# One interface, change by change: a minibinder on a Vibrio MarR family regulator

The target was a MarR family transcriptional regulator from Vibrio, shown here as a chain that may be only one domain of the protein. MarR family proteins are bacterial regulators that bind DNA.

Target sequence: MAMNLYHELVRGRIYEGKHFGLNADDISQRTGLSIHVAIALIHRLIDNELVEKYGFKDDVSYRAANIPSHLDKTSAPMSIFQYVNRSIGRVDFKDLA

The starting design was a minibinder of 92 residues, a small helical protein.

Starting binder sequence: SRKARRRLKRRIRAFKKLLKKVIKIAKDNKDDKKKIFKKADKEMDKFLKKNDLKPDNKLVRQVRNLVKNKSPDEIIFLLRILIFMAELALEQ

A model of the two together, with the target as the first chain:
């Protein structure tokens, strides 16, 4: 859920441009989460510097932040899932057991 | 077992702290990839020792490879994602 939302925001910004963003209602509808839970998820993404707040007062949206310039090209076919998997590999925190 | 679960969570939290240190190293040394790798490598060795993990730990090796092969901006981006993934793992 959380990673899927993040992927949608990254994908939107890469393919739709720097103006792409979703407001809290959009996020609630897409995730199936209540508006309160959706806002909490967004704030966690903001705290991790993965998402930023964009806009002013009643016209606030949330968009992917800090994307490297080579991923910010609309012609790039690579999904963020593919990029992460190729760059890090399969991540399993049980390897710290 | 409850003991193993608690130890794993402590190690995941320590791993998050390590990743934050590597992000800072990358930000502070954006013009010198060799220096980023050297400093990050030291922090990874300290992390492994403090947490009684093998020197060839797979997850730490993945981070070493990332730091070695990616630009500073890519390192920072990927480690932020990994920190978020670690936070999600701690909730389970």
């Amino acid at each position: 859920m959380a990673m899927n939302l993040y992927h949608e925001l990254v994908r939107g910004r890469i393919y739709e441009g720097k103006h792409f963003g979703l407001n809290a209602d959009d996020i609630s509808q897409r995730t199936g989460l209540s508006i309160h839970v959706a806002i909490a998820l967004i704030h966690r993404l903001i705290d991790n510097e993965l998402v930023e707040k964009y806009g002013f007062k009643d016209d606030v949206s949330y968009r992917a932040a800090n994307i490297p310039s080579h991923l910010d090209k609309t012609s790039a076919p690579m999904s963020i899932f593919q990029y992460v998997n190729r760059s890090i590999g399969r991540v399993d925190f049980k390897d710290l057991a | 077992s409850r003991k193993a679960r608690r130890r794993l969570k402590r190690r995941i939290r320590a791993f998050k702290k390590l990743l934050k240190k590597v992000i800072k190293i990358a930000k502070d040394n954006k013009d010198d990839k060799k220096k980023i790798f050297k400093k990050a490598d030291k922090e990874m060795d300290k992390f492994l020792k403090k947490n009684d993990l093998k020197p060839d730990n797979k997850l730490v090796r993945q981070v070493r490879n990332l730091v070695k092969n990616k630009s500073p901006d890519e390192i920072i981006f990927l480690l932020r994602i990994l920190i978020f993934m670690a936070e999600l793992a701690l909730e389970q």

Nothing here came from a bench: the structures were modelled, and every shift in binding was a computed estimate.

In the starting model, two binder helices did most of the work. Helix 1 set Leu8, Arg11, Ile12 and Phe15 against the target's C-terminal end, chiefly target Phe93 and Leu96. Helix 4 ran along the rest of the site. There, binder Phe77 sat among target Ile67, Pro68, Leu71, Ile80 and Tyr83, while binder Phe84 met target Ala2, Met3, Arg44, Leu45, Asn48 and Leu50. Charged residues worked at the edges: binder Lys27 and Arg80 each paired with target Glu49, and binder Glu87 and Glu91 with target Arg44. Between these helices, binder Gln62 on helix 3 hydrogen-bonded to the backbone of target Ile88 and Arg90.

Each variant below was compared with the parent, meaning the best design up to that point. A change was carried forward only if its variant became the new parent.

## I81A

Ile81 sat on binder helix 4, where its side chain lay against target Tyr6 and Val84. This change cut it back to a single methyl group.

The variant scored far below the parent, so Ile81 stayed. In the new model Ala81 touched only target Ile80, and neighboring contacts shifted too: binder Phe77 lost target Ile67, and binder Leu82 traded target Phe93 for Ile88. The likely reason is size, since alanine offers much less nonpolar surface to this greasy part of the target.

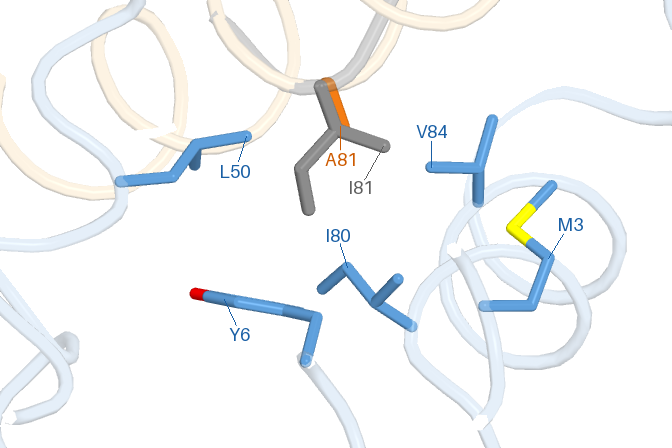
Close-up of I81A, with the old side chain in gray, the new one in orange and target residues Met3, Tyr6, Leu50, Ile80 and Val84 in blue. These views use one predicted model apiece and draw its polar contacts as dashes; the text goes by what most predictions agree on, which may be fewer bonds.

## R11K

Arg11, on binder helix 1, hydrogen-bonded to the backbone of target Leu96 and also lay against that residue. Lysine kept the positive charge on a different end group.

The variant was predicted to bind about as tightly as the parent, which was retained. Lys11 still rested on Leu96, but the hydrogen bond was gone. The surviving contact and charge may have been enough to make up for it.

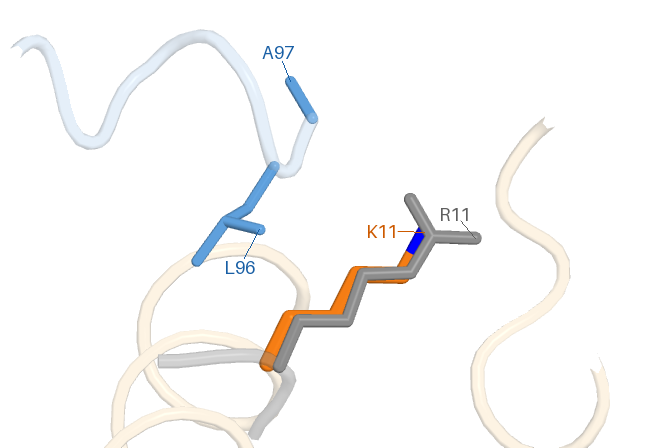
Close-up of R11K, with target residues Leu96 and Ala97.

## L82V

Leu82, on binder helix 4, touched target Val91 and Phe93. Valine is also nonpolar, but slightly smaller.

The score came out level with the parent's, and the leucine stayed. Val82 kept both of those contacts, while binder Arg80 lost its contact with target Leu50. One nonpolar side chain had replaced another, which probably explains why so little changed.

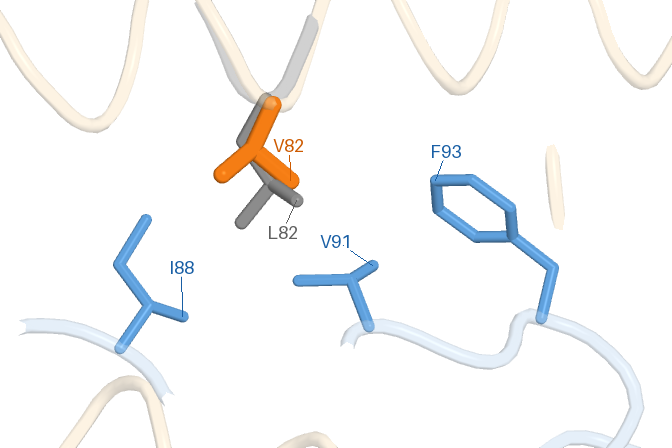
Close-up of L82V, with target residues Ile88, Val91 and Phe93.

## K58T

Lys58 stood near the start of binder helix 3, against target Asp95. Threonine is shorter and carries no charge.

The modelled interaction was neither clearly stronger nor clearly weaker, and the parent stood. Thr58 still touched Asp95, and binder Leu59 now reached it as well. A lysine beside an aspartate looks like a favorable pairing of charges, but the result suggests that this one contributed little.

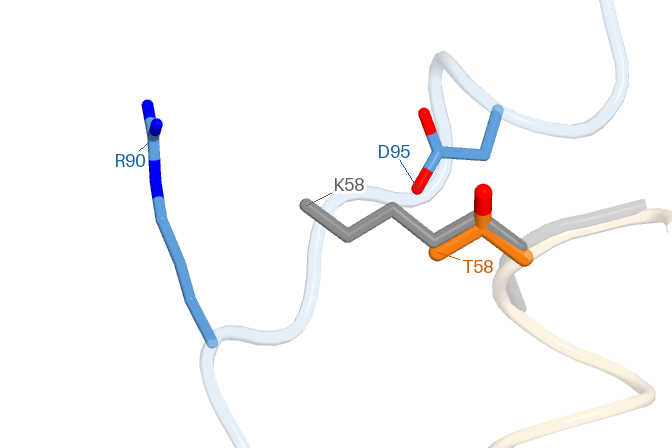
Close-up of K58T, with target residues Arg90 and Asp95.

## F77V/E87L

This variant carried two changes on binder helix 4. Phe77 filled the pocket formed by target Ile67, Pro68, Leu71, Ile80 and Tyr83. Glu87 made a salt bridge with target Arg44 and a hydrogen bond to target Asn48. The variant replaced the first with a smaller nonpolar residue and the second with an uncharged one.

It scored below the parent and was set aside. Val77 reached only target Asn66 and Pro68, and Leu87 made no more than light contact with Arg44 and Asn48. Both losses are plausible causes, one of nonpolar surface and one of charge, but the pair was tested together and the blame can't be divided.

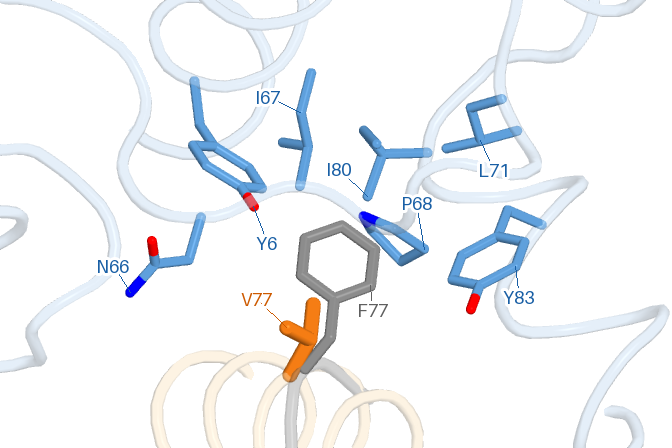
Close-up of F77V, with target residues Tyr6, Asn66, Ile67, Pro68, Leu71, Ile80 and Tyr83.

## Q62M/R80Q

Here again two changes came together. Gln62, on binder helix 3, hydrogen-bonded to the backbone of target Ile88 and Arg90. Arg80, on binder helix 4, formed a salt bridge with target Glu49 and also lay against target Leu50 and Asn66.

The variant ended up on a par with the parent, and neither change was kept. Met62 gave up the hydrogen bonds but touched Ile88. Gln80 gave up the salt bridge but hydrogen-bonded to Glu49 and stayed on Leu50. Substitute contacts may have covered the losses, though a gain at one position could also have hidden a cost at the other.

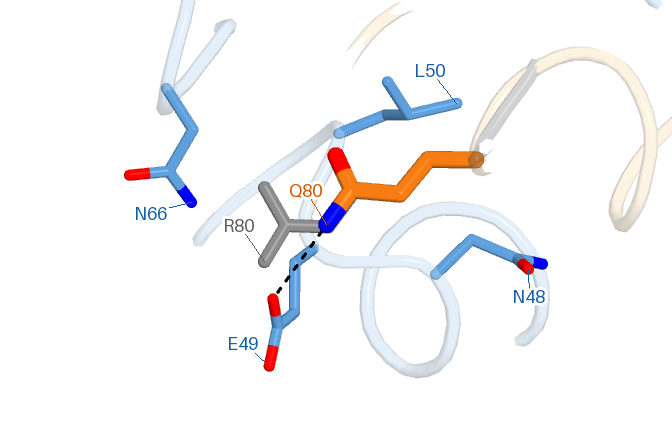
Close-up of R80Q, with target residues Asn48, Glu49, Leu50 and Asn66.

## A89G

Ala89, late in binder helix 4, put its methyl group against target Phe93. Glycine has no side chain to put there.

The predicted binding barely moved, and the alanine remained. Gly89 had no lasting contact with the target. A single methyl group is a small thing to lose, and other binder residues still covered Phe93.

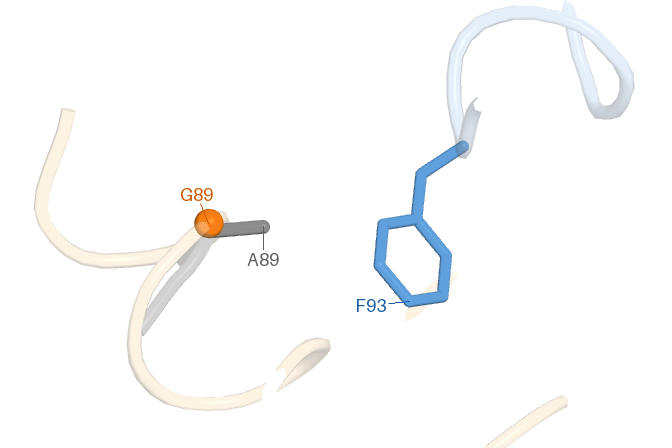
Close-up of A89G, with target residue Phe93.

## F15W

Phe15, on binder helix 1, lay against target Phe93 and Leu96. Tryptophan is a larger aromatic residue.

The variant scored much the same as the parent and was not carried forward. Trp15 met the same two target residues. Nearby, binder Leu59 gained target Val91 and Asp95, while binder Leu82 exchanged Phe93 for Ile88. The extra aromatic surface seems to have brought no net advantage.

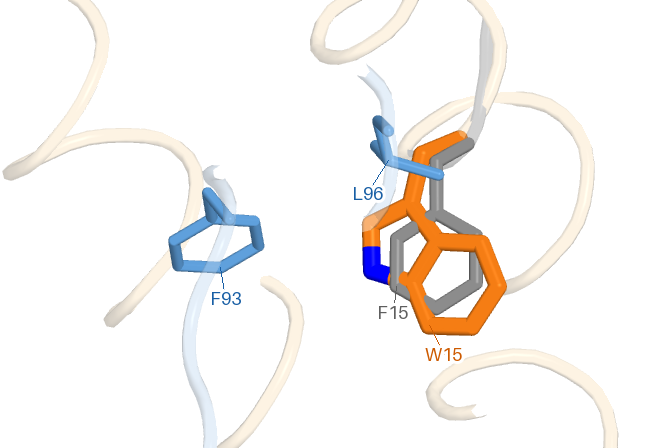
Close-up of F15W, with target residues Phe93 and Leu96.

## F15I

The same position was tried with isoleucine, which is nonpolar but not aromatic. Its starting point was again Phe15 against target Phe93 and Leu96.

Once more the computed result matched the parent's, and phenylalanine stayed. Ile15 held both contacts. Taken with the tryptophan variant, this suggests that the position needs a sizable nonpolar side chain more than it needs an aromatic ring.

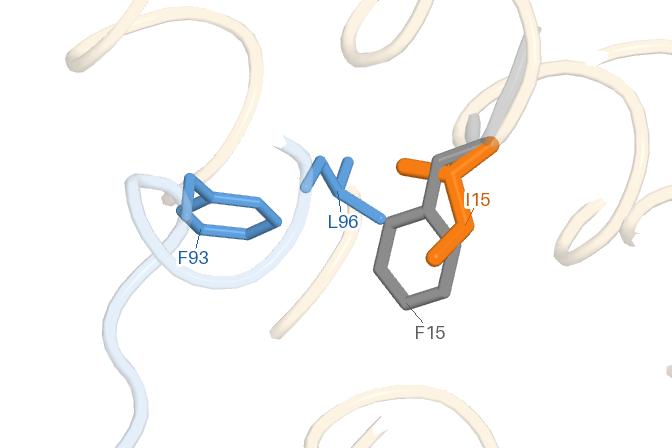
Close-up of F15I, with target residues Phe93 and Leu96.

## K70Q/I83S

Two changes arrived together. Lys70, in the loop before binder helix 4, hydrogen-bonded to target Ser87 and lay against it. Ile83, on helix 4, made only slight contact with target Asn48.

This variant was predicted to bind more tightly than the parent, so it became the new parent with both changes aboard. The contacts don't explain why. Neither Gln70 nor Ser83 held a steady contact with the target, and several contacts nearby were lost, including the one between binder Leu88 and target Ala2. Serine may suit the polar surroundings of Asn48 better than isoleucine does, but nothing here separates its effect from that of Gln70.

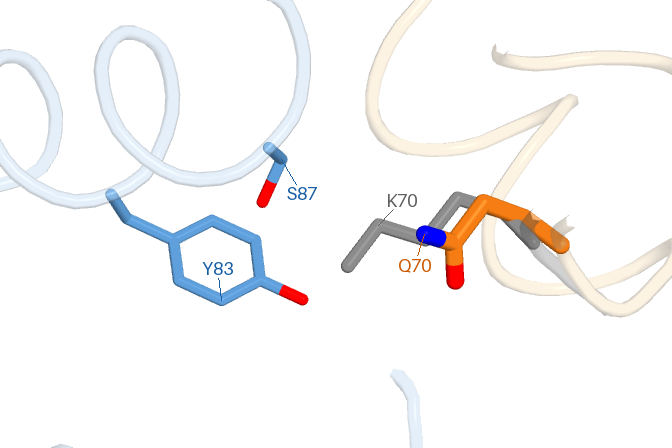
Close-up of K70Q, with target residues Tyr83 and Ser87.

## F47V

Phe47, on binder helix 2, lay against target Leu96. Valine is much smaller.

The score held steady against the new parent, and the phenylalanine was kept. Val47 no longer reached the target. Since other binder residues also covered Leu96, this contact was probably a minor one.

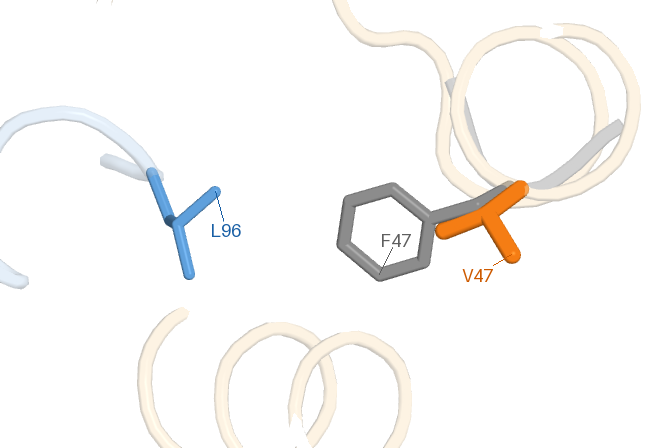
Close-up of F47V, with target residue Leu96.

## E87D

Glu87, on binder helix 4, paired with target Arg44 through a salt bridge and hydrogen-bonded to target Asn48. Aspartate has the same charge on a shorter side chain.

The modelled interaction got stronger, and the change was carried forward. Asp87 kept the hydrogen bond to Asn48 and still touched Arg44, although the salt bridge was no longer present. Binder Arg80 meanwhile gained contacts with target Leu50 and Asn66. Keeping a negative charge near Arg44 fits the result, but it doesn't explain why the shorter acid did better.

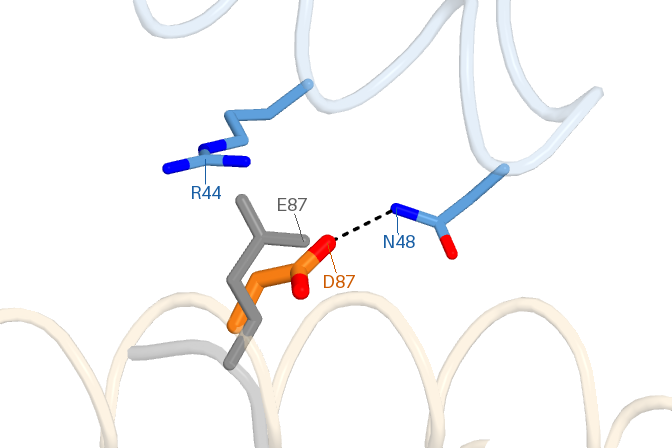
Close-up of E87D, with target residues Arg44 and Asn48.

## M85Q

Met85, on binder helix 4, touched target Val91 and Phe93. Glutamine is of similar length but polar.

This variant scored above the parent and replaced it. Gln85 kept Phe93 and lost Val91. Away from the change, binder Gln70 now hydrogen-bonded to target Tyr83 and lay against it, while binder Phe77 lost its contact with that tyrosine. The new Gln70 contacts may have helped, but the link is uncertain. What the model does show is that this position could take a polar side chain.

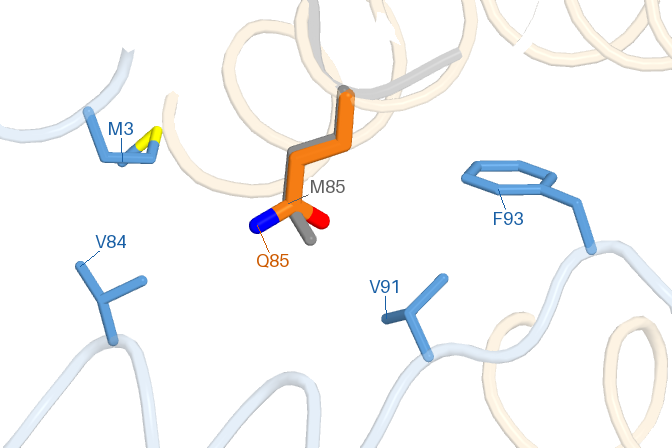
Close-up of M85Q, with target residues Met3, Val84, Val91 and Phe93.

## R80E

Arg80, on binder helix 4, made a salt bridge with target Glu49 and lay against target Glu49, Leu50 and Asn66. Glutamate reversed its charge.

The variant was predicted to bind far more weakly than the parent, and arginine stayed. Glu80 sat close to Glu49, and the contacts with Leu50 and Asn66 disappeared. Binder Gln70 also lost its contacts with Tyr83. Repulsion between two negative charges is the likeliest cause, and it fits with the neutral glutamine having been tolerated here earlier, alongside Q62M.

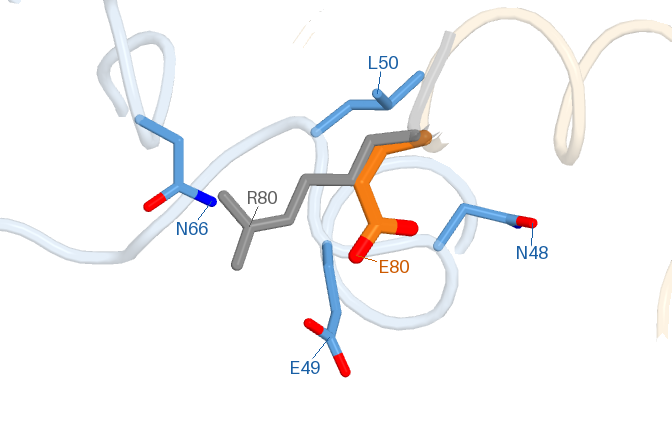
Close-up of R80E, with target residues Asn48, Glu49, Leu50 and Asn66.

## L8A

Leu8, near the start of binder helix 1, lay against target Leu96 and Ala97. Alanine shortened it.

No real difference appeared in the prediction, and leucine was retained. Ala8 kept Ala97 and lost Leu96. At this edge of the interface, the lost nonpolar surface seems to have mattered little.

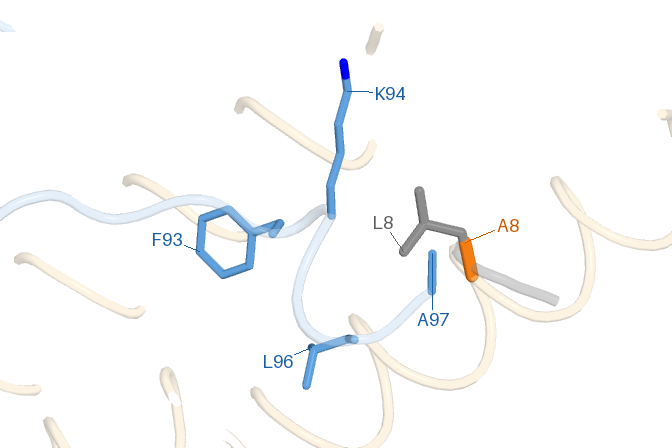
Close-up of L8A, with target residues Phe93, Lys94, Leu96 and Ala97.

## L88F

Leu88, on binder helix 4, lay against target Ala2. Phenylalanine is larger and aromatic.

The variant and its parent were close to even, so leucine stayed. Phe88 touched Ala2 and gained no other target residue. The added bulk apparently found nothing more to hold.

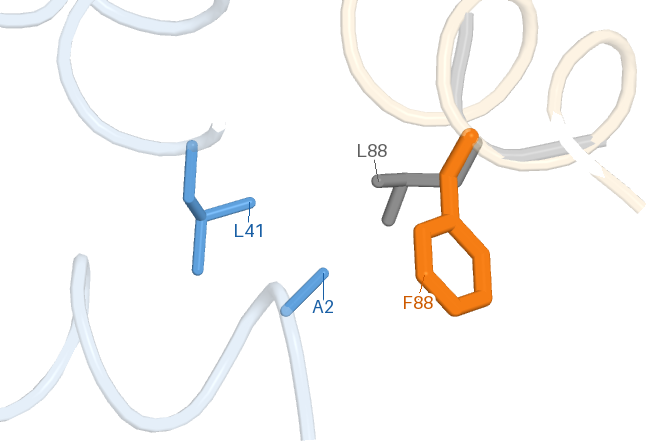
Close-up of L88F, with target residues Ala2 and Leu41.

## The best design

The best design was the parent that emerged from M85Q. It carried K70Q, I83S, E87D and M85Q, and it scored far above the starting design. In its final model, binder Ser83 and Asp87 both hydrogen-bonded to target Asn48, and binder Gln70 hydrogen-bonded to target Tyr83.

Final binder sequence: SRKARRRLKRRIRAFKKLLKKVIKIAKDNKDDKKKIFKKADKEMDKFLKKNDLKPDNKLVRQVRNLVKNQSPDEIIFLLRILSFQADLALEQ

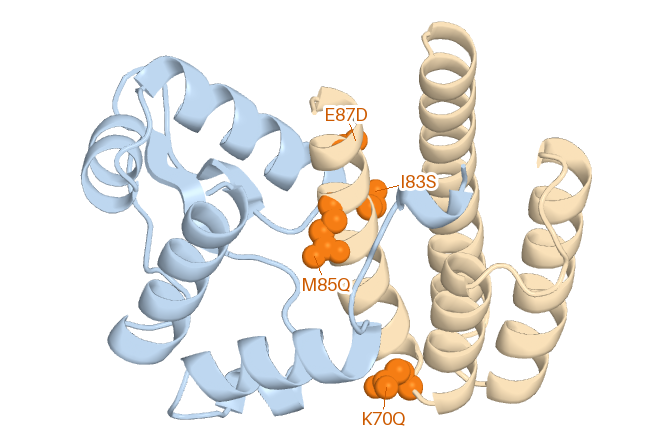
The whole final complex, with the target in pale blue, the binder in pale orange and the side chains that differ from the start as orange spheres.

## What this target wants from a binder

The predictions favor a binder whose fourth helix carries the interface. Position 81 needs a nonpolar side chain larger than alanine, facing target Val84 and its neighbors. Position 77 probably wants a large one such as phenylalanine for the pocket around Ile67, Pro68 and Leu71, though its only test was paired with E87L.

Position 80 faces target Glu49. Arginine served well there and glutamine seemed tolerable in a paired variant, but a negative charge should be avoided. Near target Arg44 and Asn48, position 87 favored an acid, with aspartate ahead of glutamate. Position 85 preferred glutamine to methionine, so contact with a nonpolar residue such as Phe93 doesn't always call for a nonpolar partner. Glutamine at 70 and serine at 83 are worth keeping together, because their separate effects are unknown.

Elsewhere the site was forgiving. Position 15 accepted phenylalanine, tryptophan or isoleucine, and single changes at 8, 11, 47, 58, 82, 88 and 89 hardly altered the prediction. Lost contacts there cost little, so a contact count alone is a poor guide to which positions matter.